The target is the bacterial phage gp6-like head-tail connector protein.

Target sequence: MALISLEEAKTYLRVDSADEDAMISTLILSAGVLAKDVGRLPDEKWDAVNAEPTNDDGAELISLRAIFRVAVLYALGYLFEHREEADHHDLTLTLRSLLFSVREGIL

Starting nanobody, numbered sequentially along the chain: EVQLVESGGGLVQPGRSLTLSCAASGFTFRFYHMGWYRQAPGKQRELVAAINNGLTLYADSVKGRFTISRDNAKNSIYLQMNSLRPEDTALYYCAAFNLRLNSAYWGQGTQVTVSS

Computed backbone of the complex, before any changes:
């Protein structure tokens, strides 16, 4: 997943130690899966979003990466603070708003 | 009983390849995030690669050389390790996490030694 690295995630969460690397790695992937599902992005576009960026990337892919990076970081921060809660309904509603253009096929 | 059984470790020369396997049992495999972690002597355990629903995450030190894969039908994950370096020498662990249940399972590890 090229959208964010473990080190970028740790900087975002203000975590300095390796003690939580397994948990944070799991949160990153959970955030990514949730964002993909809420955004309803087709698998081939999702694979492209998670590939390493190239100079040949088109404007649509650059825009999708930017939108999904925001969504994944938001979900990561939310899950880091609320990971023990059984229901993350508010997170889903916020992600639907962040990913509106993706969900509607505008991008 | 939950079991995570790693295999495929060994002694290899730099530049060679190994494939690690992890067979899981005793839990509902598809509900768990799976990953490979490694620990060298005197160092903290660190992420190597993690996978959930086809989405992967790699440590920067292994990107382009290592590939994680998952086979839900076999309850297994794999780590293809190419272009091995001496700094890849470590005990490699398979792990399973479920954040909703706040549960984690760890294997016993398989040793990978990269030496001339």
């Amino acid at each position: 997943m090229a959208l964010i690295s473990l080190e970028e995630a740790k900087t975002y969460l203000r975590v300095d130690s390796a003690d939580e690397d397994a948990m944070i790695s799991t949160l990153i992937l959970s955030a990514g899966v949730l964002a993909k599902d809420v955004g309803r992005l087709p698998d081939e576009k999702w694979d492209a979003v998670n590939a390493e960026p190239t100079n040949d990337d088109g404007a649509e892919l650059i825009s999708l990466r930017a939108i999904f990076r925001v969504a994944v970081l938001y979900a990561l921060g939310y899950l880091f603070e609320h990971r023990e809660e059984a229901d993350h309904h508010d997170l889903t509603l916020t992600l639907r708003s962040l990913l509106f253009s993706v969900r509607e096929g505008i991008l | 009983e939950v079991q995570l059984v790693e295999s495929g470790g060994g002694l290899v020369q730099p530049g060679r390849s190994l494939t690690l396997s992890c067979a899981a049992s005793g839990f509902t495999f598809r509900f768990y995030h799976m990953g490979w972690y490694r620990q060298a002597p005197g160092k903290q355990r660190e992420l190597v690669a993690a996978i959930n629903n086809g989405l992967t995450l790699y440590a920067d030190s292994v990107k382009g050389r290592f590939t994680i894969s998952r086979d839900n039908a076999k309850n297994s994950i794999y780590l293809q390790m190419n272009s091995l370096r001496p700094e890849d020498t470590a005990l490699y662990y398979c792990a399973a996490f479920n954040l909703r249940l706040n549960s984690a399972y760890w294997g016993q590890g398989t040793q990978v030694t990269v030496s001339s």

None of these binders has been made or tested, so all structures and binding effects are predictions.

## Mutant 1

How would Leu57→Tyr, in the binder's CDR2, change the interaction with the target? It is predicted to weaken it greatly. Leu57 rests against the target's helical residues Ser25, Ile28 and Leu29, whereas the mutant has no reliable pose. A bulky ring may fit poorly where leucine's shape suits the helix.

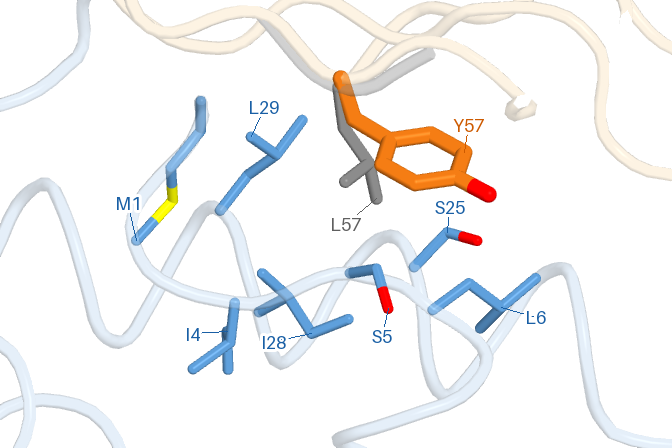
Leu57→Tyr overlaid on the earlier pose near target Ser25, Ile28 and Leu29, with the old side chain gray, the new one orange and target residues blue. Throughout, dashed lines are the polar contacts of just the one model drawn; the text goes by what most predictions agree on, which may be fewer bonds.

## Mutant 2

How does His33→Arg, in CDR1, stack up against the running best, still the starting design? Far behind it in predicted binding. His33 touches target Thr26 and Ser30 and hydrogen-bonds to the latter. The mutant cannot be placed with confidence, perhaps because a long, charged side chain is hard to accommodate against this helix.

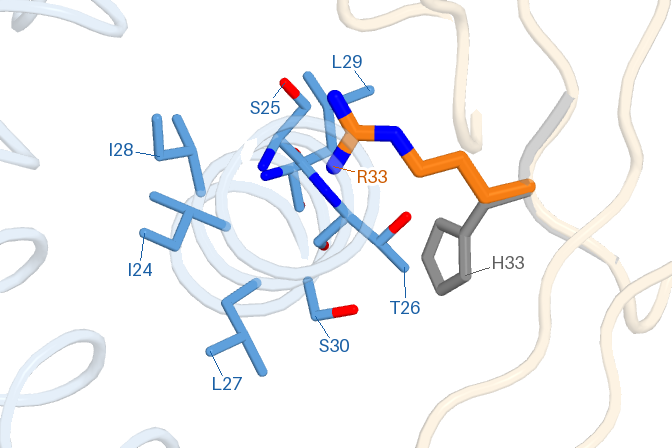
His33→Arg overlaid on the earlier pose near target Thr26 and Ser30.

## Mutant 3

Does Asn53→His, in CDR2, weaken the interaction? No, modelled binding is essentially unaffected. Both side chains only graze target Val33, so little is exchanged, although the binder's His33 stops packing against target Ser30. The replacement is not kept.

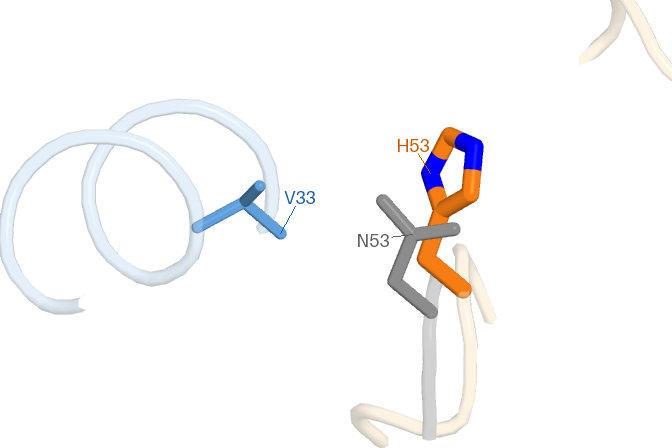
Asn53→His beside target Val33.

## Mutant 4

What would Thr56→Gly, in CDR2, do to the interaction? It is expected to weaken it sharply. Thr56 makes a backbone-to-backbone hydrogen bond with target Met1, and the mutant's placement is uncertain. Glycine retains the atoms for that bond, so the cost may come from a more flexible loop.

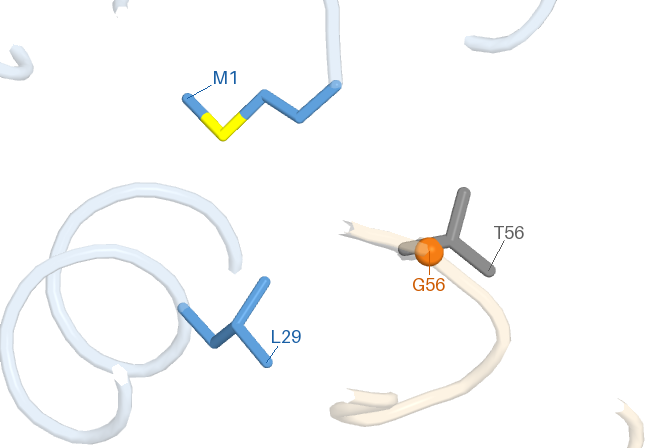
Thr56→Gly overlaid on the earlier pose near target Met1 and Leu29.

## Mutant 5

Where does Leu55→Val, in CDR2, stand against the running best? Behind it in computed binding. Leu55 nestles among target Met1, Leu29, Gly32, Trp46 and Asn50. No dependable pose emerges with valine, which is shorter and may not reach across this largely nonpolar patch.

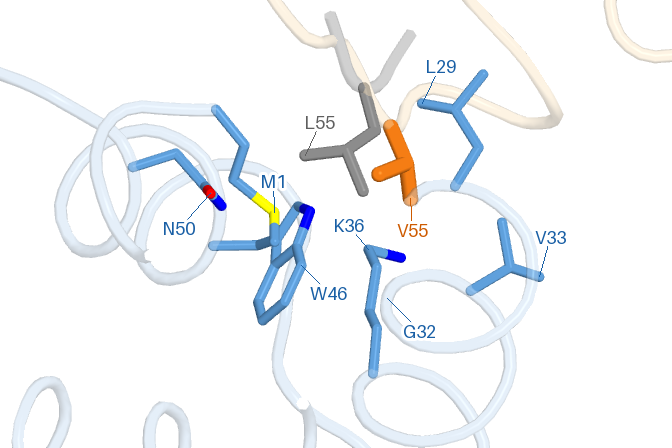
Leu55→Val among target Met1, Leu29, Gly32, Trp46 and Asn50.

## Mutant 6

Does Asn53→Leu weaken the binder's hold on the target? Yes, it is predicted to. Asn53 merely brushes target Val33, and the leucine mutant yields no trustworthy pose. So slight a contact does not explain the loss.

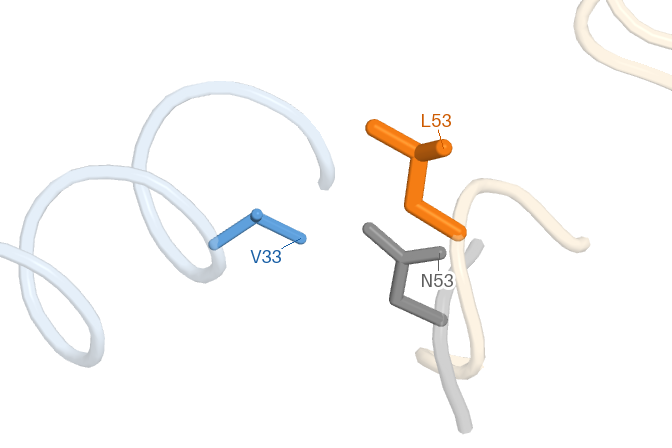
Asn53→Leu beside target Val33.

## Mutant 7

How would Leu99→Arg, in CDR3, change the interaction? It would weaken it, by prediction. Leu99 lies against target Thr26 and Leu27, while arginine's contacts cannot be established. Bringing a charge to this partly nonpolar surface may be unfavorable.

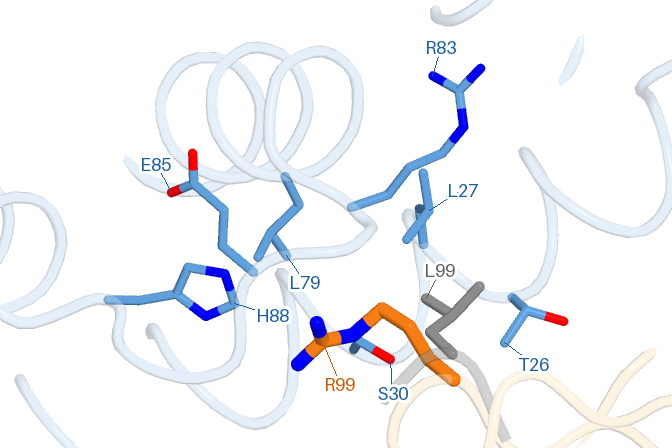
Leu99→Arg near target Thr26, Leu27 and Arg83.

## Mutant 8

How does Phe97→Gln, in CDR3, compare with the running best? It is far ahead in predicted binding and becomes the new running best.

Phe97 leans on target Ala22 and Thr26. Gln97 keeps the Ala22 contact and hydrogen-bonds to Thr26 and to the backbone of target Met23. An amide can both donate and accept hydrogen bonds, which probably suits this partly polar stretch of helix better than a phenyl ring.

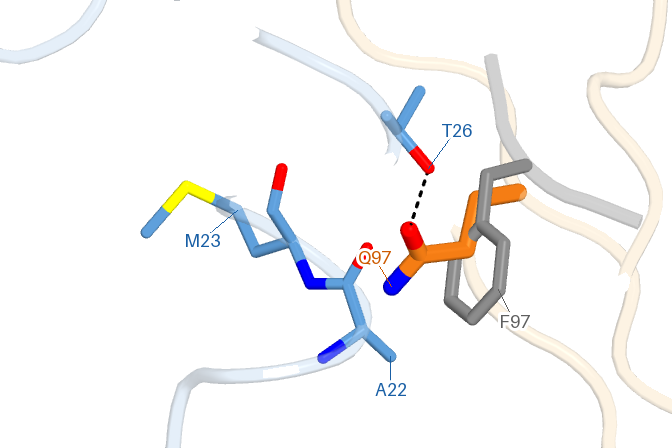
Phe97→Gln with target Ala22, Met23 and Thr26.

## Mutant 9

With Gln97 in place, does Leu99→Gln weaken the interaction? No, computed binding is about the same, and Leu99 stays.

Leucine touches target Met23, Thr26 and Leu27, whereas Gln99 makes no lasting contact. The binder's Leu101 now meets Met23 and Thr26, which may compensate, and Gln97 trades its hydrogen bonds for packing against Thr26.

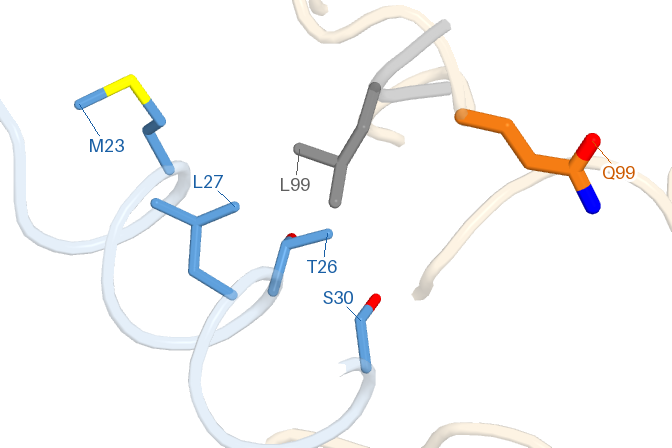
Leu99→Gln near target Met23, Thr26 and Leu27.

## Mutant 10

What would Leu99→Met do to the interaction? It likely wouldn't change predicted binding, and it is not kept. Though nonpolar, methionine also gives up leucine's contacts with target Met23, Thr26 and Leu27. The binder's Leu101 and Gln97 respond just as they do with Gln99, suggesting that CDR3 has another way to cover this surface.

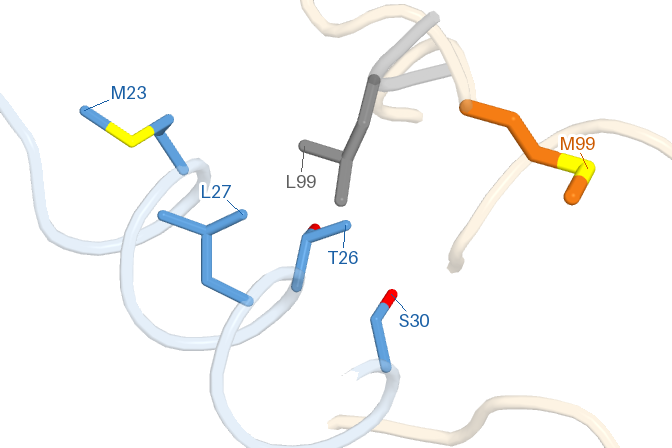
Leu99→Met near target Met23, Thr26 and Leu27.

## Mutant 11

How does Leu55→Phe stack up against the running best? Far behind it in modelled binding. Leucine fits the patch around target Leu29, Gly32 and Trp46, but phenylalanine gives no convincing pose. Since valine also loses ground, size and shape seem to matter beyond hydrophobicity.

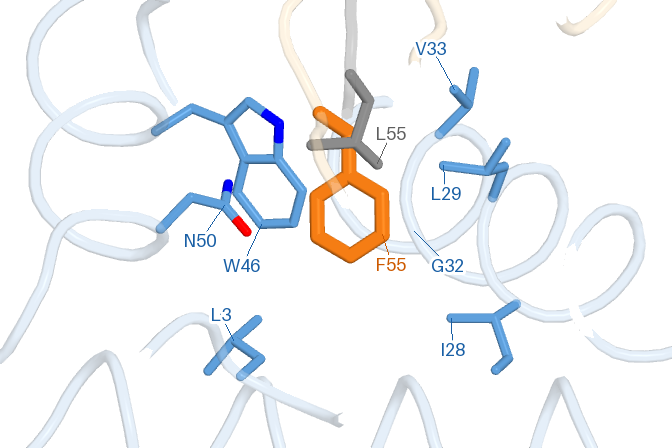
Leu55→Phe among target Leu29, Gly32, Val33 and Trp46.

## Mutant 12

Does His33→Thr weaken the interaction? Yes, predicted binding falls steeply. In the running best, His33 sits against target Thr26, and with threonine the binder cannot be reliably positioned. Branching close to the backbone may be awkward here, though the contacts cannot confirm it.

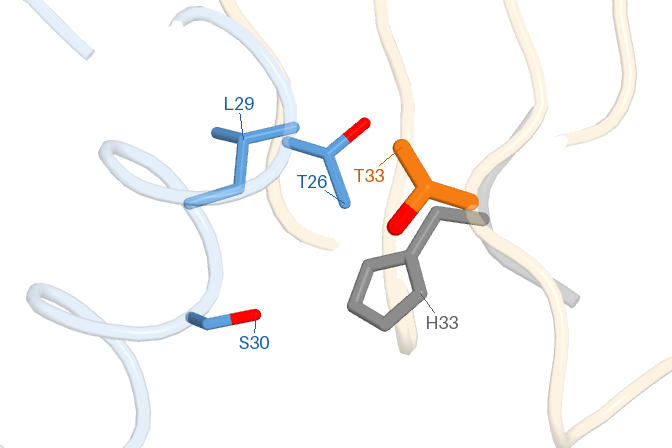
His33→Thr overlaid on the earlier pose near target Thr26, Leu29 and Ser30.

## Mutant 13

How would His33→Ser change the interaction? It is predicted to strengthen it, and Ser33 joins Gln97 in the running best.

Serine keeps the contact with target Thr26 and adds a hydrogen bond to it, while Gln97 gains packing there too. This apparently outweighs losses in CDR2, where Leu55 parts from target Met1 and Leu29, and Leu57 from Leu29. Threonine also has a hydroxyl, so its extra methyl group may be what this site rejects.

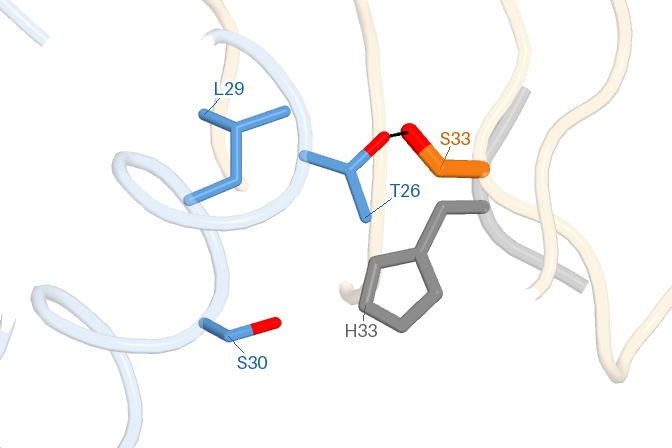
His33→Ser with target Thr26, Leu29 and Ser30.

## Mutant 14

Where does Arg100→Gln, in CDR3, stand against the running best? Roughly level in expected binding, so Arg100 stays. Arginine skims the target's loop residues Glu85 and Ala86, and glutamine skims Arg83 and Ala86. The positive charge appears to add little at this loose edge.

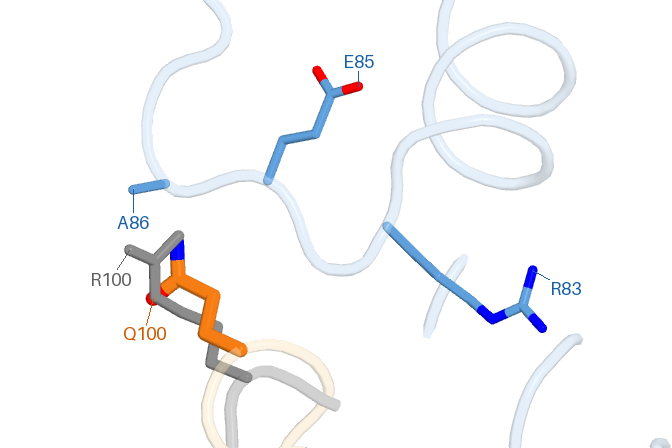
Arg100→Gln near target Arg83, Glu85 and Ala86.

## Mutant 15

Does Leu57→Phe weaken the interaction? Yes, the predicted loss is large. Leu57 now contacts target Ser25 and Ile28, and the mutant has no credible pose. Phenylalanine lacks tyrosine's hydroxyl yet also fares badly, which points to the ring itself as a poor fit.

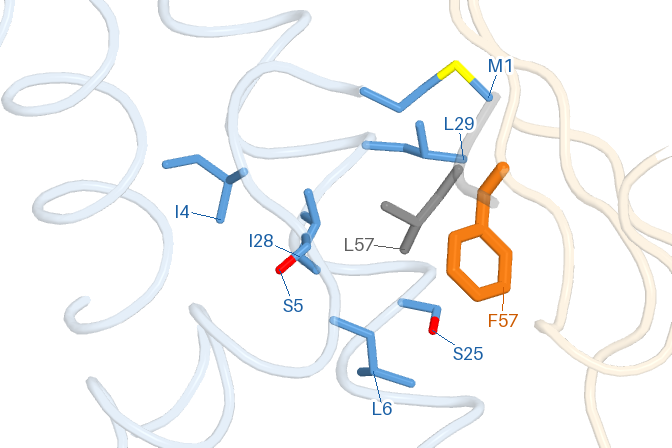
Leu57→Phe overlaid on the earlier pose near target Ser25, Ile28 and Leu29.

## Mutant 16

What would Ala104→Gln, in CDR3, do to the interaction? It is computed to strengthen it, and it is carried forward with Ser33 and Gln97. Alanine has no persistent contact, while the longer glutamine just reaches target Ala22 and Met23. It may extend the rim of the interface, but such light contacts do not fully explain the gain.

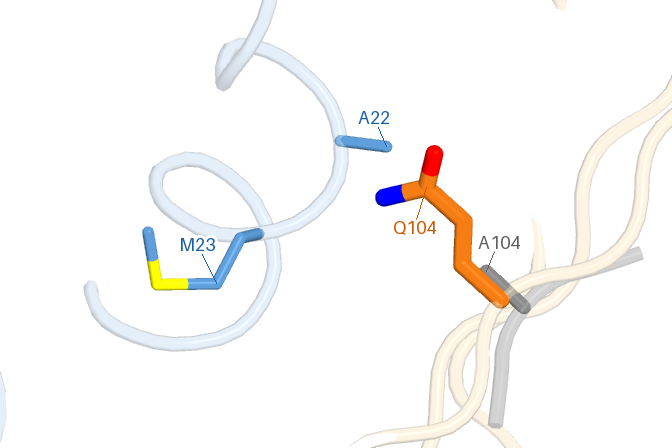
Ala104→Gln beside target Ala22 and Met23.

## Mutant 17

How does Leu57→Ile compare with the running best? It falls far behind in predicted binding. Isoleucine keeps target Ile28 but exchanges Ser25 for Leu29, and the binder's Leu99 picks up target Met23. These modest shifts do not readily account for so large a drop, but alongside the aromatic replacements they suggest that leucine's exact shape matters.

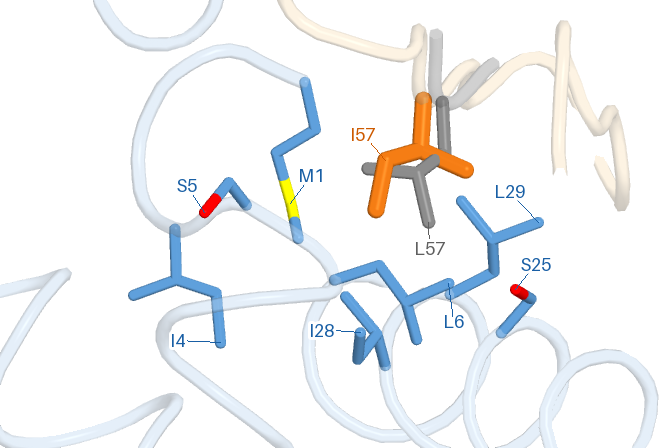
Leu57→Ile with target Ser25, Ile28 and Leu29.

## Mutant 18

Does Gln97→His weaken the interaction? No, modelled binding is essentially unchanged, and Gln97 stays.

In the running best, Gln97 lies against target Met23 and Thr26 without its earlier hydrogen bonds. Histidine keeps both contacts and hydrogen-bonds to Thr26, while the binder's Leu99 loses touch with that residue. Either polar side chain seems to suit the site.

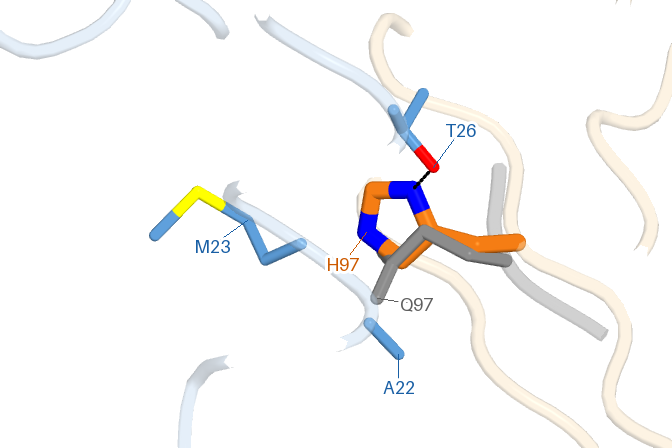
Gln97→His with target Ala22, Met23 and Thr26.

## What this target wants

The best design overall carries His33→Ser + Phe97→Gln + Ala104→Gln. It has a confidently modelled interface and is predicted to bind far better than the start.

Its sequence: EVQLVESGGGLVQPGRSLTLSCAASGFTFRFYSMGWYRQAPGKQRELVAAINNGLTLYADSVKGRFTISRDNAKNSIYLQMNSLRPEDTALYYCAAQNLRLNSQYWGQGTQVTVSS

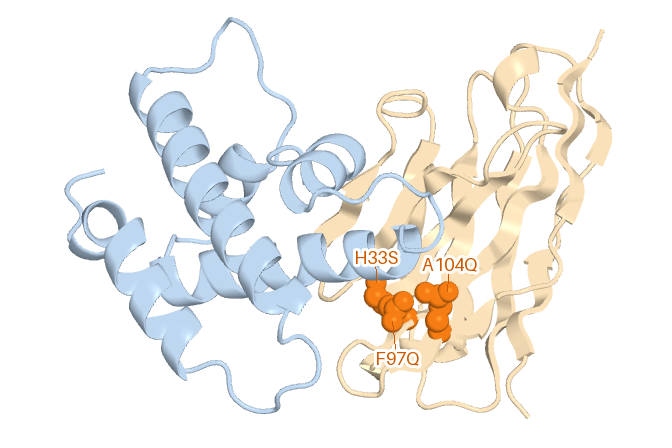
The whole final complex, with the target pale blue, the binder pale orange and the side chains that differ from the start as orange spheres.

The predictions favor neutral polar side chains facing the target helix around Ala22, Met23 and Thr26: serine at binder position 33, glutamine or histidine over phenylalanine at 97, and glutamine over alanine at 104.

In CDR2 they favor Leu55 against target Gly32, Val33 and Trp46, Leu57 against target Ser25 and Ile28, and Thr56 between them, its backbone bonded to target Met1. The binder's Tyr37, Gln44, Leu47, Asn52 and Trp106 add packing, and Lys63 forms a salt bridge with target Glu52, though none of these is varied here.

Predicted binding tolerates histidine at binder position 53, glutamine or methionine at 99, and glutamine at 100. The predictions argue against arginine or threonine at 33, leucine at 53, valine or phenylalanine at 55, glycine at 56, tyrosine, phenylalanine or isoleucine at 57, and arginine at 99.